# Fitting a minibinder to a helix-turn-helix protein

A tryptophan sits on a loop of the target, close to a helix that carries methionine and leucine side chains. It marks one end of the site studied here, on a helix-turn-helix DNA binding domain protein from unclassified Casjensviridae. The binder is an 81-residue minibinder that meets this site mainly through its fifth helix.

Target sequence: MTKMKNVMNLRRRGFLTEQQVLTAARFKKNPNDFKLAPTLYRTLFDIIVRDIPLETIERERGWPTRSAKLMLSQLLYALEECYGWWIGEDPQPESDTVRKLSDDLKFVTGQDDQRVPKLIEEFGFTPKEARLFVILSDNPGKVFSKETLIRRLYHGQSEDEIPETKIVDVFICKMRKKLPEDFRITTHWGEGYSFRVESKEAAA

Starting binder: MLNEKFLKKFKENPGELNESYFESEDNLIEAAEFISEELDGIPKEKVKLMVKQALEDPKARKRFRRFFLRVFKVAAILDSQ

Folding the sequences together gives this model.
């Protein structure tokens, strides 16, 4: 009989809480007691009941690498919330959910999760510098205001946690020292910053 | 579909799902409809209760936002193909 290998591996690594494991066990025991949209039901069933390796699910469904554990975690939390609303109890709240949403969404959409480590290794960027580079380089030549950059860099955080926009100037200064000469971050005074790779070829 | 457009809008700018977004009754209703469609088991009366509580009580609003964000992350992964 399968012992929920996916769930227990993640519990052992500290990725899932005890409550999430209990919720997974309830689903495995009586999966039809949960009324879920068909895609979500099949996802939980495959991960928890059929115990299909997470990497296999990701590959077969075209999900980003390492996203299946996030899917499982968030579905288990969502089921806990439904149960709590149903019986009028509040499960233990999570205080930093929006920042996690922001980072998780960038991870699952591929916006910076596979590029950020490579940028850190290649240029010696900090994680914030690498994310800022991704924002700028995804739209070469586009002028981004400092306000836009700080919002994207710190998205999902409360206004009290967002630093002043001038921190962007500090990041840009440090990035310029680390970039090769043809990787140009241009200051547009009063407007913001842009990025472009400059060609050394002369115009005829 | 409504949820596809909603998901597309916020996948690119998830920081717009901040605390002030959930202070609007129209936004709460839209978010609650998203949750109900994605989870497909929440009674309509429970959805109305969630919205009412979130409008009236800041603690309930934070709980609602947390719940919404968990469902939104799930939907974002499913839409990643």
């Amino acid at each position: 009989m399968t012992k929920m290998k996916n769930v227990m591996n993640l519990r052992r690594r500290g990725f899932l809480t005890e409550q999430q494991v209990l919720t997974a066990a309830r689903f495995k025991k009586n999966p039809n007691d949960f009324k879920l949209a068909p895609t979500l039901y099949r996802t939980l069933f495959d991960i928890i009941v059929r115990d299909i390796p997470l990497e296999t699910i990701e590959r077969e469904r075209g999900w980003p690498t390492r996203s299946a554990k996030l899917m499982l975690s968030q579905l288990l939390y969502a089921l806990e919330e439904c149960y709590g609303w149903w019986i009028g109890e509040d499960p233990q709240p999570e205080s930093d959910t929006v920042r996690k949403l922001s980072d998780d969404l960038k991870f699952v959409t591929g916006q910076d999760d596979q590029r950020v480590p490579k940028l850190i290794e290649e240029f010696g960027f900090t994680p914030k510098e690498a994310r800022l580079f991704v924002i700028l380089s995804d739209n070469p030549g586009k002028v981004f205001s400092k306000e836009t950059l700080i919002r994207r860099l710190y998205h999902g955080q409360s206004e009290d946690e967002i630093p002043e926009t001038k921190i962007v100037d500090v990041f840009i200064c440090k990035m310029r020292k680390k970039l090769p000469e043809d990787f140009r971050i241009t200051t547009h005074w009063g407007e913001g910053y842009s990025f472009r790779v400059e060609s050394k070829e002369a115009a005829a | 579909m409504l949820n596809e457009k909603f998901l597309k809008k916020f996948k690119e700018n998830p920081g717009e799902l901040n605390e002030s977004y959930f202070e609007s009754e129209d936004n709460l209703i839209e978010a609650a409809e998203f949750i109900s469609e994605e989870l497909d088991g929440i009674p309509k009366e429970k959805v109305k209760l969630m919205v009412k509580q979130a409008l009236e009580d800041p603690k309930a609003r934070k709980r609602f936002r947390r719940f919404f964000l968990r469902v939104f992350k799930v939907a974002a992964i499913l839409d990643s193909q």

Every structure and every effect on binding described here is computed, not measured. Each variant is made from, and compared with, the best design so far, called the parent.

## The binder's early loop and the patch around target Trp63

If Pro14→Ser is made, binding is predicted to be poorer. In the parent, this binder loop proline rests against the target's Leu101 and Leu105. With serine, the binder has no reliably modelled position on the target. A small polar side chain is probably a poor substitute for a nonpolar ring beside leucines, and proline stays.

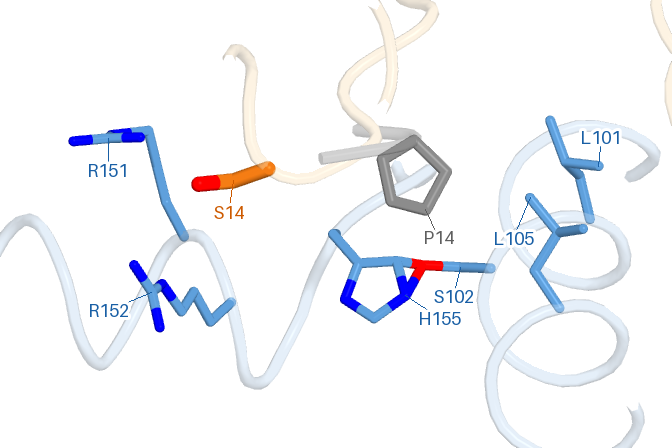
Pro14→Ser laid onto the parent's pose near target Leu101, Ser102 and Leu105, with the old side chain gray, the new one orange and target residues blue. In every panel, a dashed line is a polar contact in that particular model; some don't hold up in repeat predictions, and the text doesn't count them.

Here's the deal with Ile77→Asp: it is expected to bind worse. The binder's Ile77, on helix 5, nestles among the target's Trp63, Leu70, Met71 and Val108. Aspartate would bring a charge into these oily surroundings, giving up water for little in return. That may be why no convincing complex emerges, and isoleucine is kept.

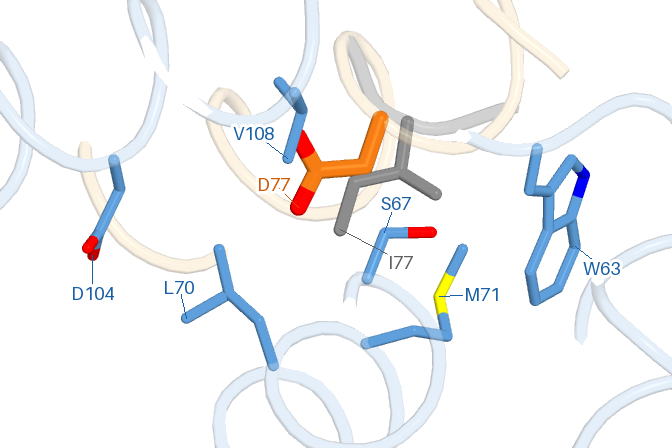
Ile77→Asp laid onto the parent's pose, with target residues including Trp63, Leu70, Met71 and Val108.

## Around the edges of the interface

In a word, the prediction for Leu39→Met is worse. The binder's Leu39, on helix 3, only grazes the target's Lys35, Leu36, Ala37, Leu40 and Cys82, and the variant cannot be placed with any certainty. Such light contacts do little to explain the result, though the more flexible methionine might support the binder's own fold less well. Leucine remains.

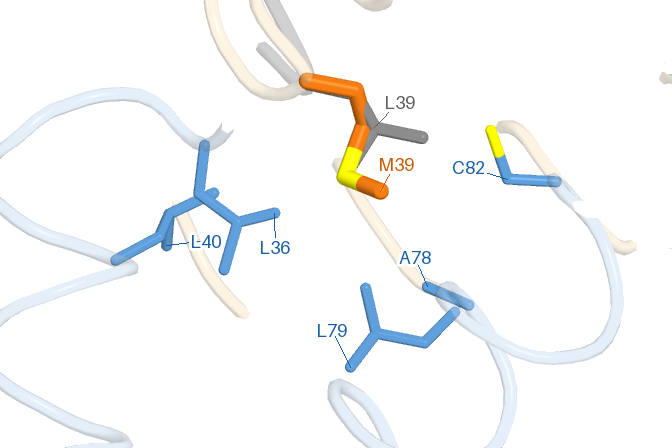
Leu39→Met with target Leu36, Leu40, Ala78, Leu79 and Cys82.

With Phe10→Thr, predicted binding is poorer. Phe10, on the binder's first helix, just brushes the target's Leu105, and the threonine variant has no dependable docking position. Little direct contact is at stake, so the cost may come from removing a large ring that helps organize this end of the binder. The change is dropped.

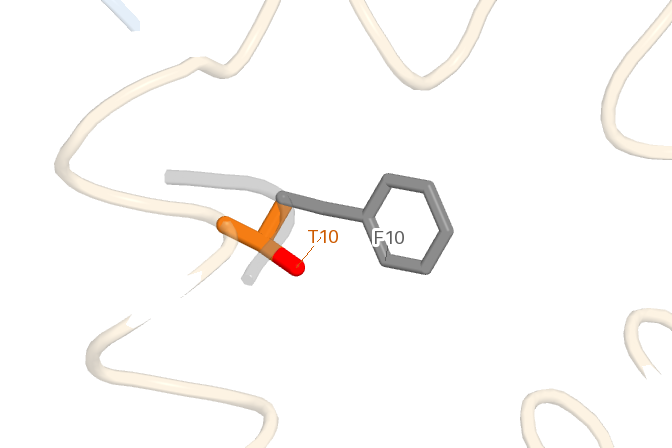
Phe10→Thr, with no target residue close enough to be drawn.

As for Leu78→Tyr, it is modelled as a worse binder. Leu78, near the end of binder helix 5, fits against the target's Thr39, Leu40 and Met71. The tyrosine variant yields no trustworthy arrangement of the two proteins. Its ring and hydroxyl may be too bulky or too polar for the spot, so the parent keeps leucine.

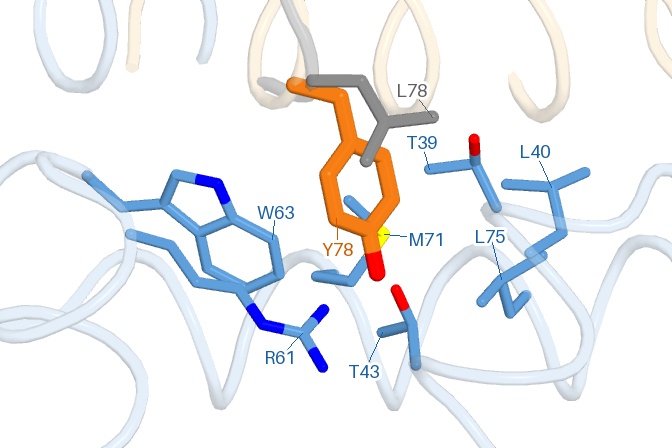
Leu78→Tyr laid onto the parent's pose, with target residues including Thr39, Leu40, Trp63 and Met71.

The one-word forecast for Lys11→Thr is worse. The binder's Lys11 makes only glancing contact with the target's Thr109 and Gln111, and the variant's placement is uncertain. The contacts offer no clear cause. Threonine branches close to the backbone and generally suits helices less well than lysine, which could matter in helix 1. Lysine is retained.

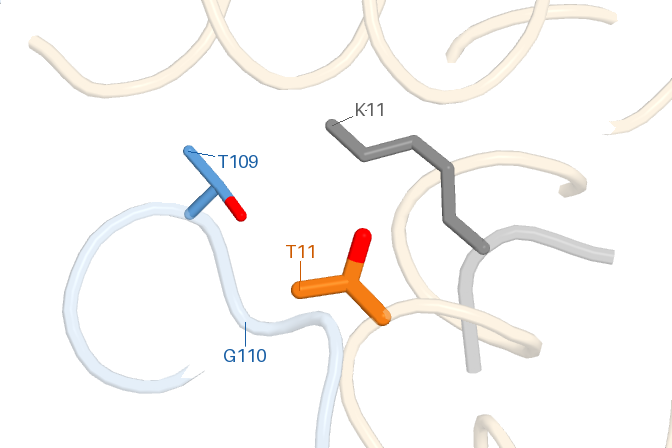
Lys11→Thr beside target Thr109 and Gly110.

## Along the binder's fifth helix

If Val71→Leu is made, binding is expected to weaken. The binder's Val71 lies at the limit of contact with the target's Ala78, and with leucine the complex is no longer well defined. Both side chains are hydrophobic, so shape is the likelier issue: there may be no room for the longer one. Valine stays.

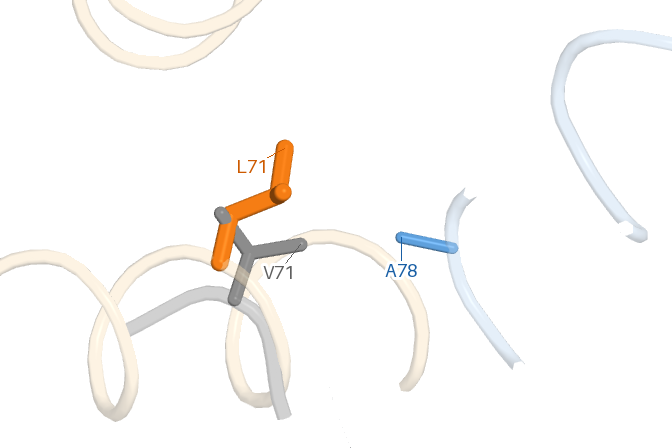
Val71→Leu beside target Ala78.

Here's the story with Lys73→Ile: it is predicted to bind far better. The binder's Lys73 hydrogen bonds to the target's Gln74, forms a salt bridge with Asp104, and lies against both of them and Leu101. Isoleucine gives up the polar bonds but keeps those neighbors and adds the target's Leu70 and Leu105. Further along the helix, binder Ile77 gains contact with target Ser67, and binder Leu78 with target Trp63.

A salt bridge looks valuable, but a charged group pays for shedding its water, and this position is surrounded by leucines. Isoleucine probably fills the space without that penalty. This variant becomes the parent.

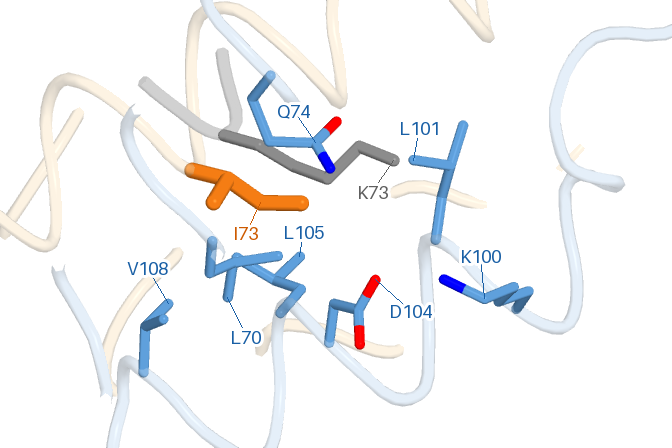
Lys73→Ile among target residues including Leu70, Gln74, Leu101, Asp104 and Leu105.

Summed up briefly, Leu78→Glu is computed to be far worse. The binder's Leu78 now touches the target's Thr39, Leu40, Trp63 and Met71, whereas the glutamate variant finds no credible seat on the target. Together with the tyrosine result, this suggests that the patch prefers a medium-sized side chain with no polar end. The change is discarded.

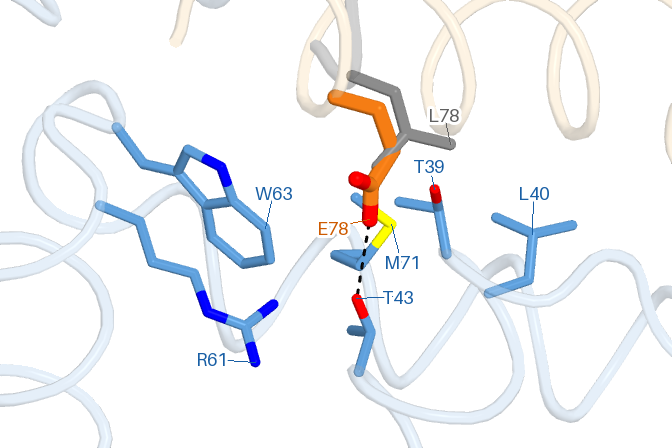
Leu78→Glu with target Thr39, Leu40, Thr43, Arg61, Trp63 and Met71.

## The flank facing target Leu40, Trp85 and Trp86

With Gln53→Trp, predicted binding is comparable to the parent's. Position 53 is on binder helix 4, and neither glutamine nor tryptophan makes lasting contact with the target from there. A large aromatic ring apparently adds nothing without a surface to settle on. The parent keeps glutamine.

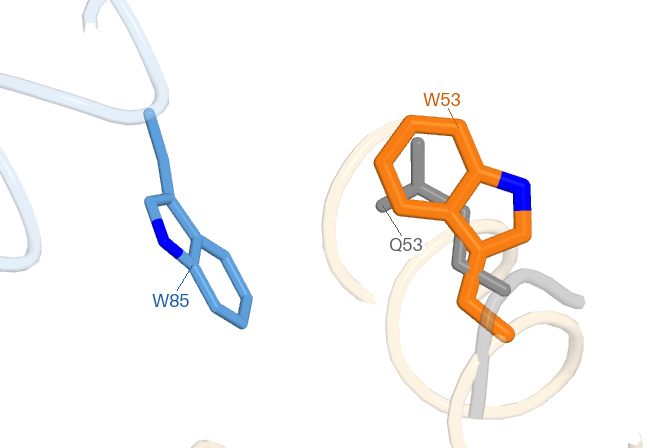
Gln53→Trp with target Trp85.

The deal with Glu38→Phe is that it is expected to bind better. Glu38, on binder helix 3, only skims the target's Ala37 and Leu40, while phenylalanine sits against that leucine. An aromatic ring is plausibly a better partner for it than a carboxylate.

Contacts also shift elsewhere. Binder Pro43 meets target Trp86, binder Ser80 meets target Trp63, and binder Arg63 regains a hydrogen bond to the backbone of target Glu89 that the starting design had. Binder Leu78 loses touch with target Met71. Some of the benefit may therefore come from a small reseating of the whole binder. Phe38 joins Ile73 in the new parent.

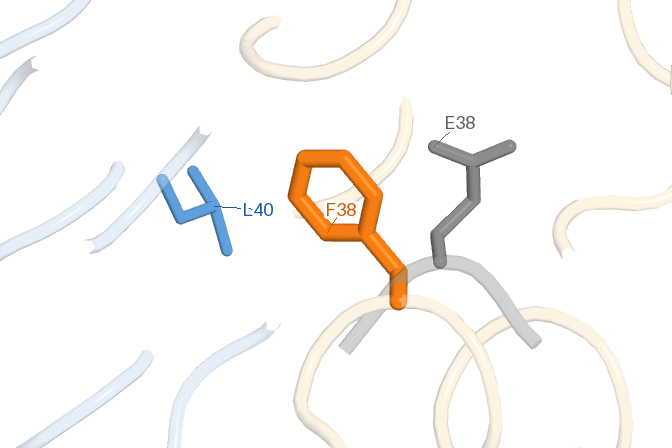
Glu38→Phe beside target Leu40.

The short verdict on Lys46→Ile is a far worse predicted binder. Lys46, on binder helix 4, lies along the target's Trp86 and hydrogen bonds to its backbone. Isoleucine does neither and only just reaches target Trp85. Binder Leu78 recovers its contact with target Met71, but that does not compensate. Unlike at position 73, lysine seems to be useful here for both its long carbon chain and its amine tip, and it stays.

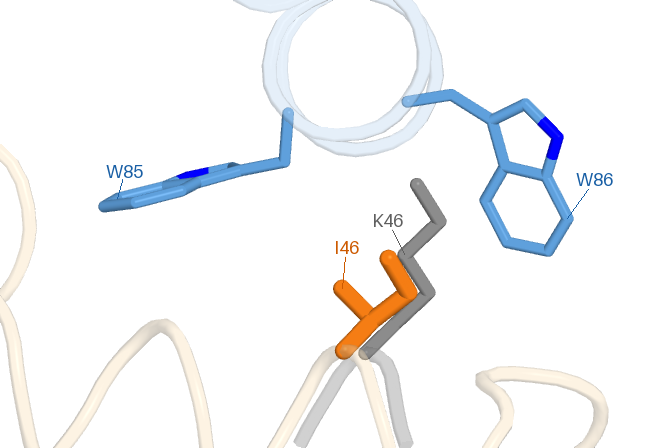
Lys46→Ile with target Trp85 and Trp86.

If Arg63→Ile is made, modelled binding is poorer. Arg63, on binder helix 5, forms a salt bridge with the target's Glu81, hydrogen bonds to the backbone of Glu89, and leans on Glu81, Trp85 and Asp90. Isoleucine keeps only the Trp85 contact.

New backbone hydrogen bonds link binder Phe38 to target Ala37 and binder Gly41 to target Lys35, while binder Ile73 parts from target Asp104. The gains apparently cannot replace a long, positive side chain in an acidic neighborhood, so arginine is kept.

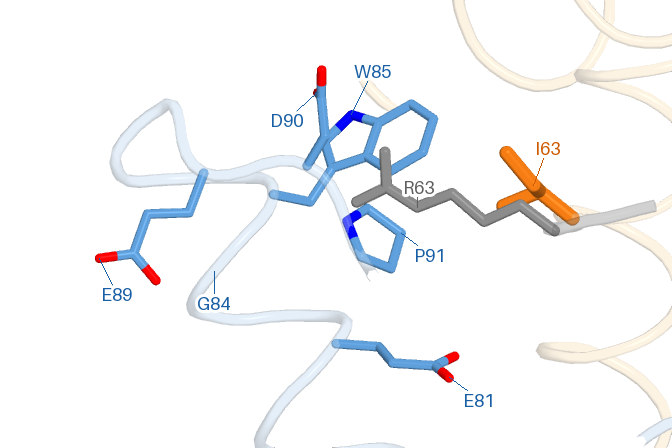
Arg63→Ile with target residues including Glu81, Trp85, Glu89 and Asp90.

Here's how Phe67→Tyr fares: it is predicted to bind far worse. Phe67, on binder helix 5, presses against the target's Ala78, Glu81, Cys82 and Trp85. Tyrosine holds on to all but Trp85. Binder Lys46 also loses its hydrogen bond to target Trp86, although binder Leu78 picks up target Met71. The only addition is a hydroxyl, which may be hard to accommodate without displacing the target's neighboring tryptophans. Phenylalanine remains.

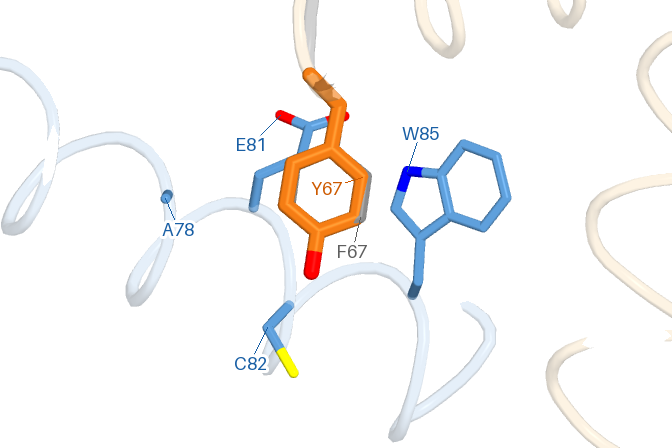
Phe67→Tyr with target Ala78, Glu81, Cys82 and Trp85.

## The loop beside target Leu105

In a word, the expectation for Pro14→Gly is worse. In this parent, the binder's proline contacts the target's Leu105 and Gln111, while glycine merely brushes Lys106. The surrounding contacts rearrange: binder Phe10 settles on target Leu105, binder Lys11 shifts its packing from target Thr109 to Gln111, and binder Leu69 reaches target Val98. Further away, target Trp86 loses its contact with binder Pro43 and its hydrogen bond from binder Lys46.

Glycine and serine both lack proline's nonpolar ring and its restraint on the backbone, and either property could account for the preference. Proline is retained.

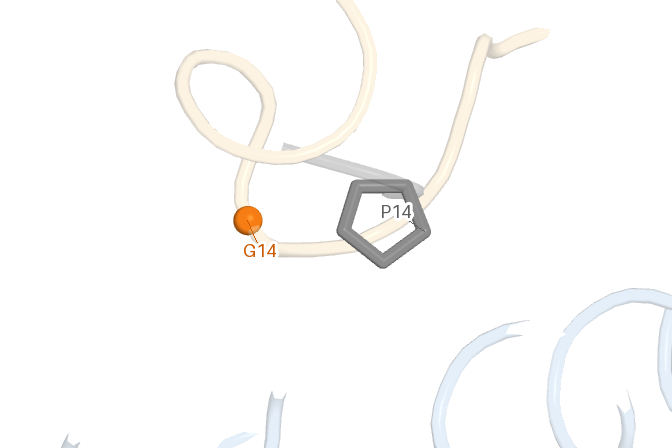
Pro14→Gly with the parent laid onto the variant's pose and no target residue close enough to be drawn.

## The binder's third and fourth helices

If Phe38→Lys is made, binding is expected to be far poorer. The binder's phenylalanine rests on target Leu40, but lysine makes only faint contact with that residue and target Ala37. Target Trp86 again loses the packing of binder Pro43 and the hydrogen bond from binder Lys46. Binder Arg65 leaves target Val98, while binder Leu78 regains target Met71. Since both glutamate and lysine trail phenylalanine here, nonpolar surface seems to matter more than a charge of either sign. Phe38 stays.

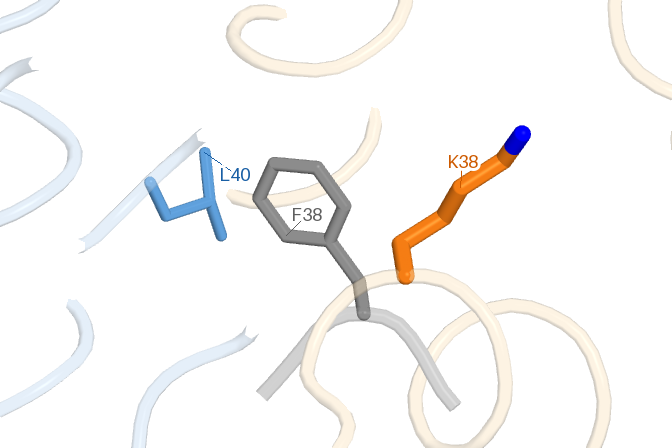
Phe38→Lys beside target Leu40.

As for Lys46→Glu, it is computed to bind worse. Where the binder's lysine lies against target Trp86 and bonds to its backbone, glutamate has no persistent target contact. Binder Pro43 also comes away from Trp86, and binder Leu78 returns to target Met71. Neither glutamate nor isoleucine can donate lysine's hydrogen bond, which fits both results, though the contacts do not explain why isoleucine costs more. The parent is unchanged.

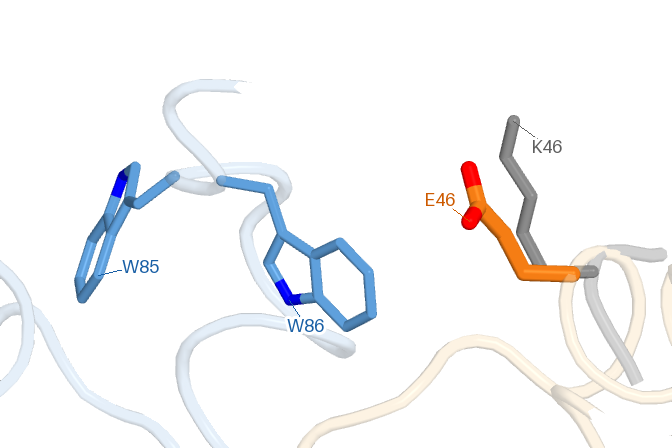
Lys46→Glu with target Trp85 and Trp86.

## The whole interface

The best design overall carries Glu38→Phe/Lys73→Ile. It is predicted to bind far better than the starting design, and its interface is modelled with confidence.

Final binder: MLNEKFLKKFKENPGELNESYFESEDNLIEAAEFISEFLDGIPKEKVKLMVKQALEDPKARKRFRRFFLRVFIVAAILDSQ

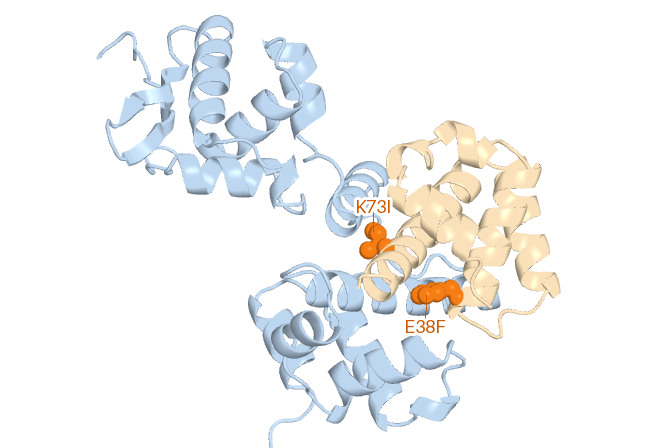
The final complex, with the target pale blue, the binder pale orange and the side chains that differ from the start shown as orange spheres.

The predictions favor a binder whose fifth helix presents a closely fitted hydrophobic face. That means isoleucine at 73 among the target's Leu70, Leu101 and Leu105, isoleucine at 77 and leucine at 78 beside target Trp63, and phenylalanine at 67 against target Ala78, Cys82 and Trp85. Outside that helix, they favor phenylalanine at binder position 38 to cover target Leu40, and proline at 14 beside target Leu105.

Around the target's Glu81 and Trp86, the predicted preference is for long, positive side chains that both pack and donate hydrogen bonds, as the binder's Arg63 and Lys46 do. Isoleucine suits neither position.

The predictions argue against the charged residues tried at binder positions 38, 73, 77 and 78, against glutamate at 46, and against tyrosine at 67 or 78. They also favor keeping the binder's Phe10, Lys11, Leu39 and Val71, even though these make little contact in the starting complex. Added hydrophobic surface is favored where it fits against a nonpolar part of the target, and brings no predicted gain at position 53, where it has nothing to rest on.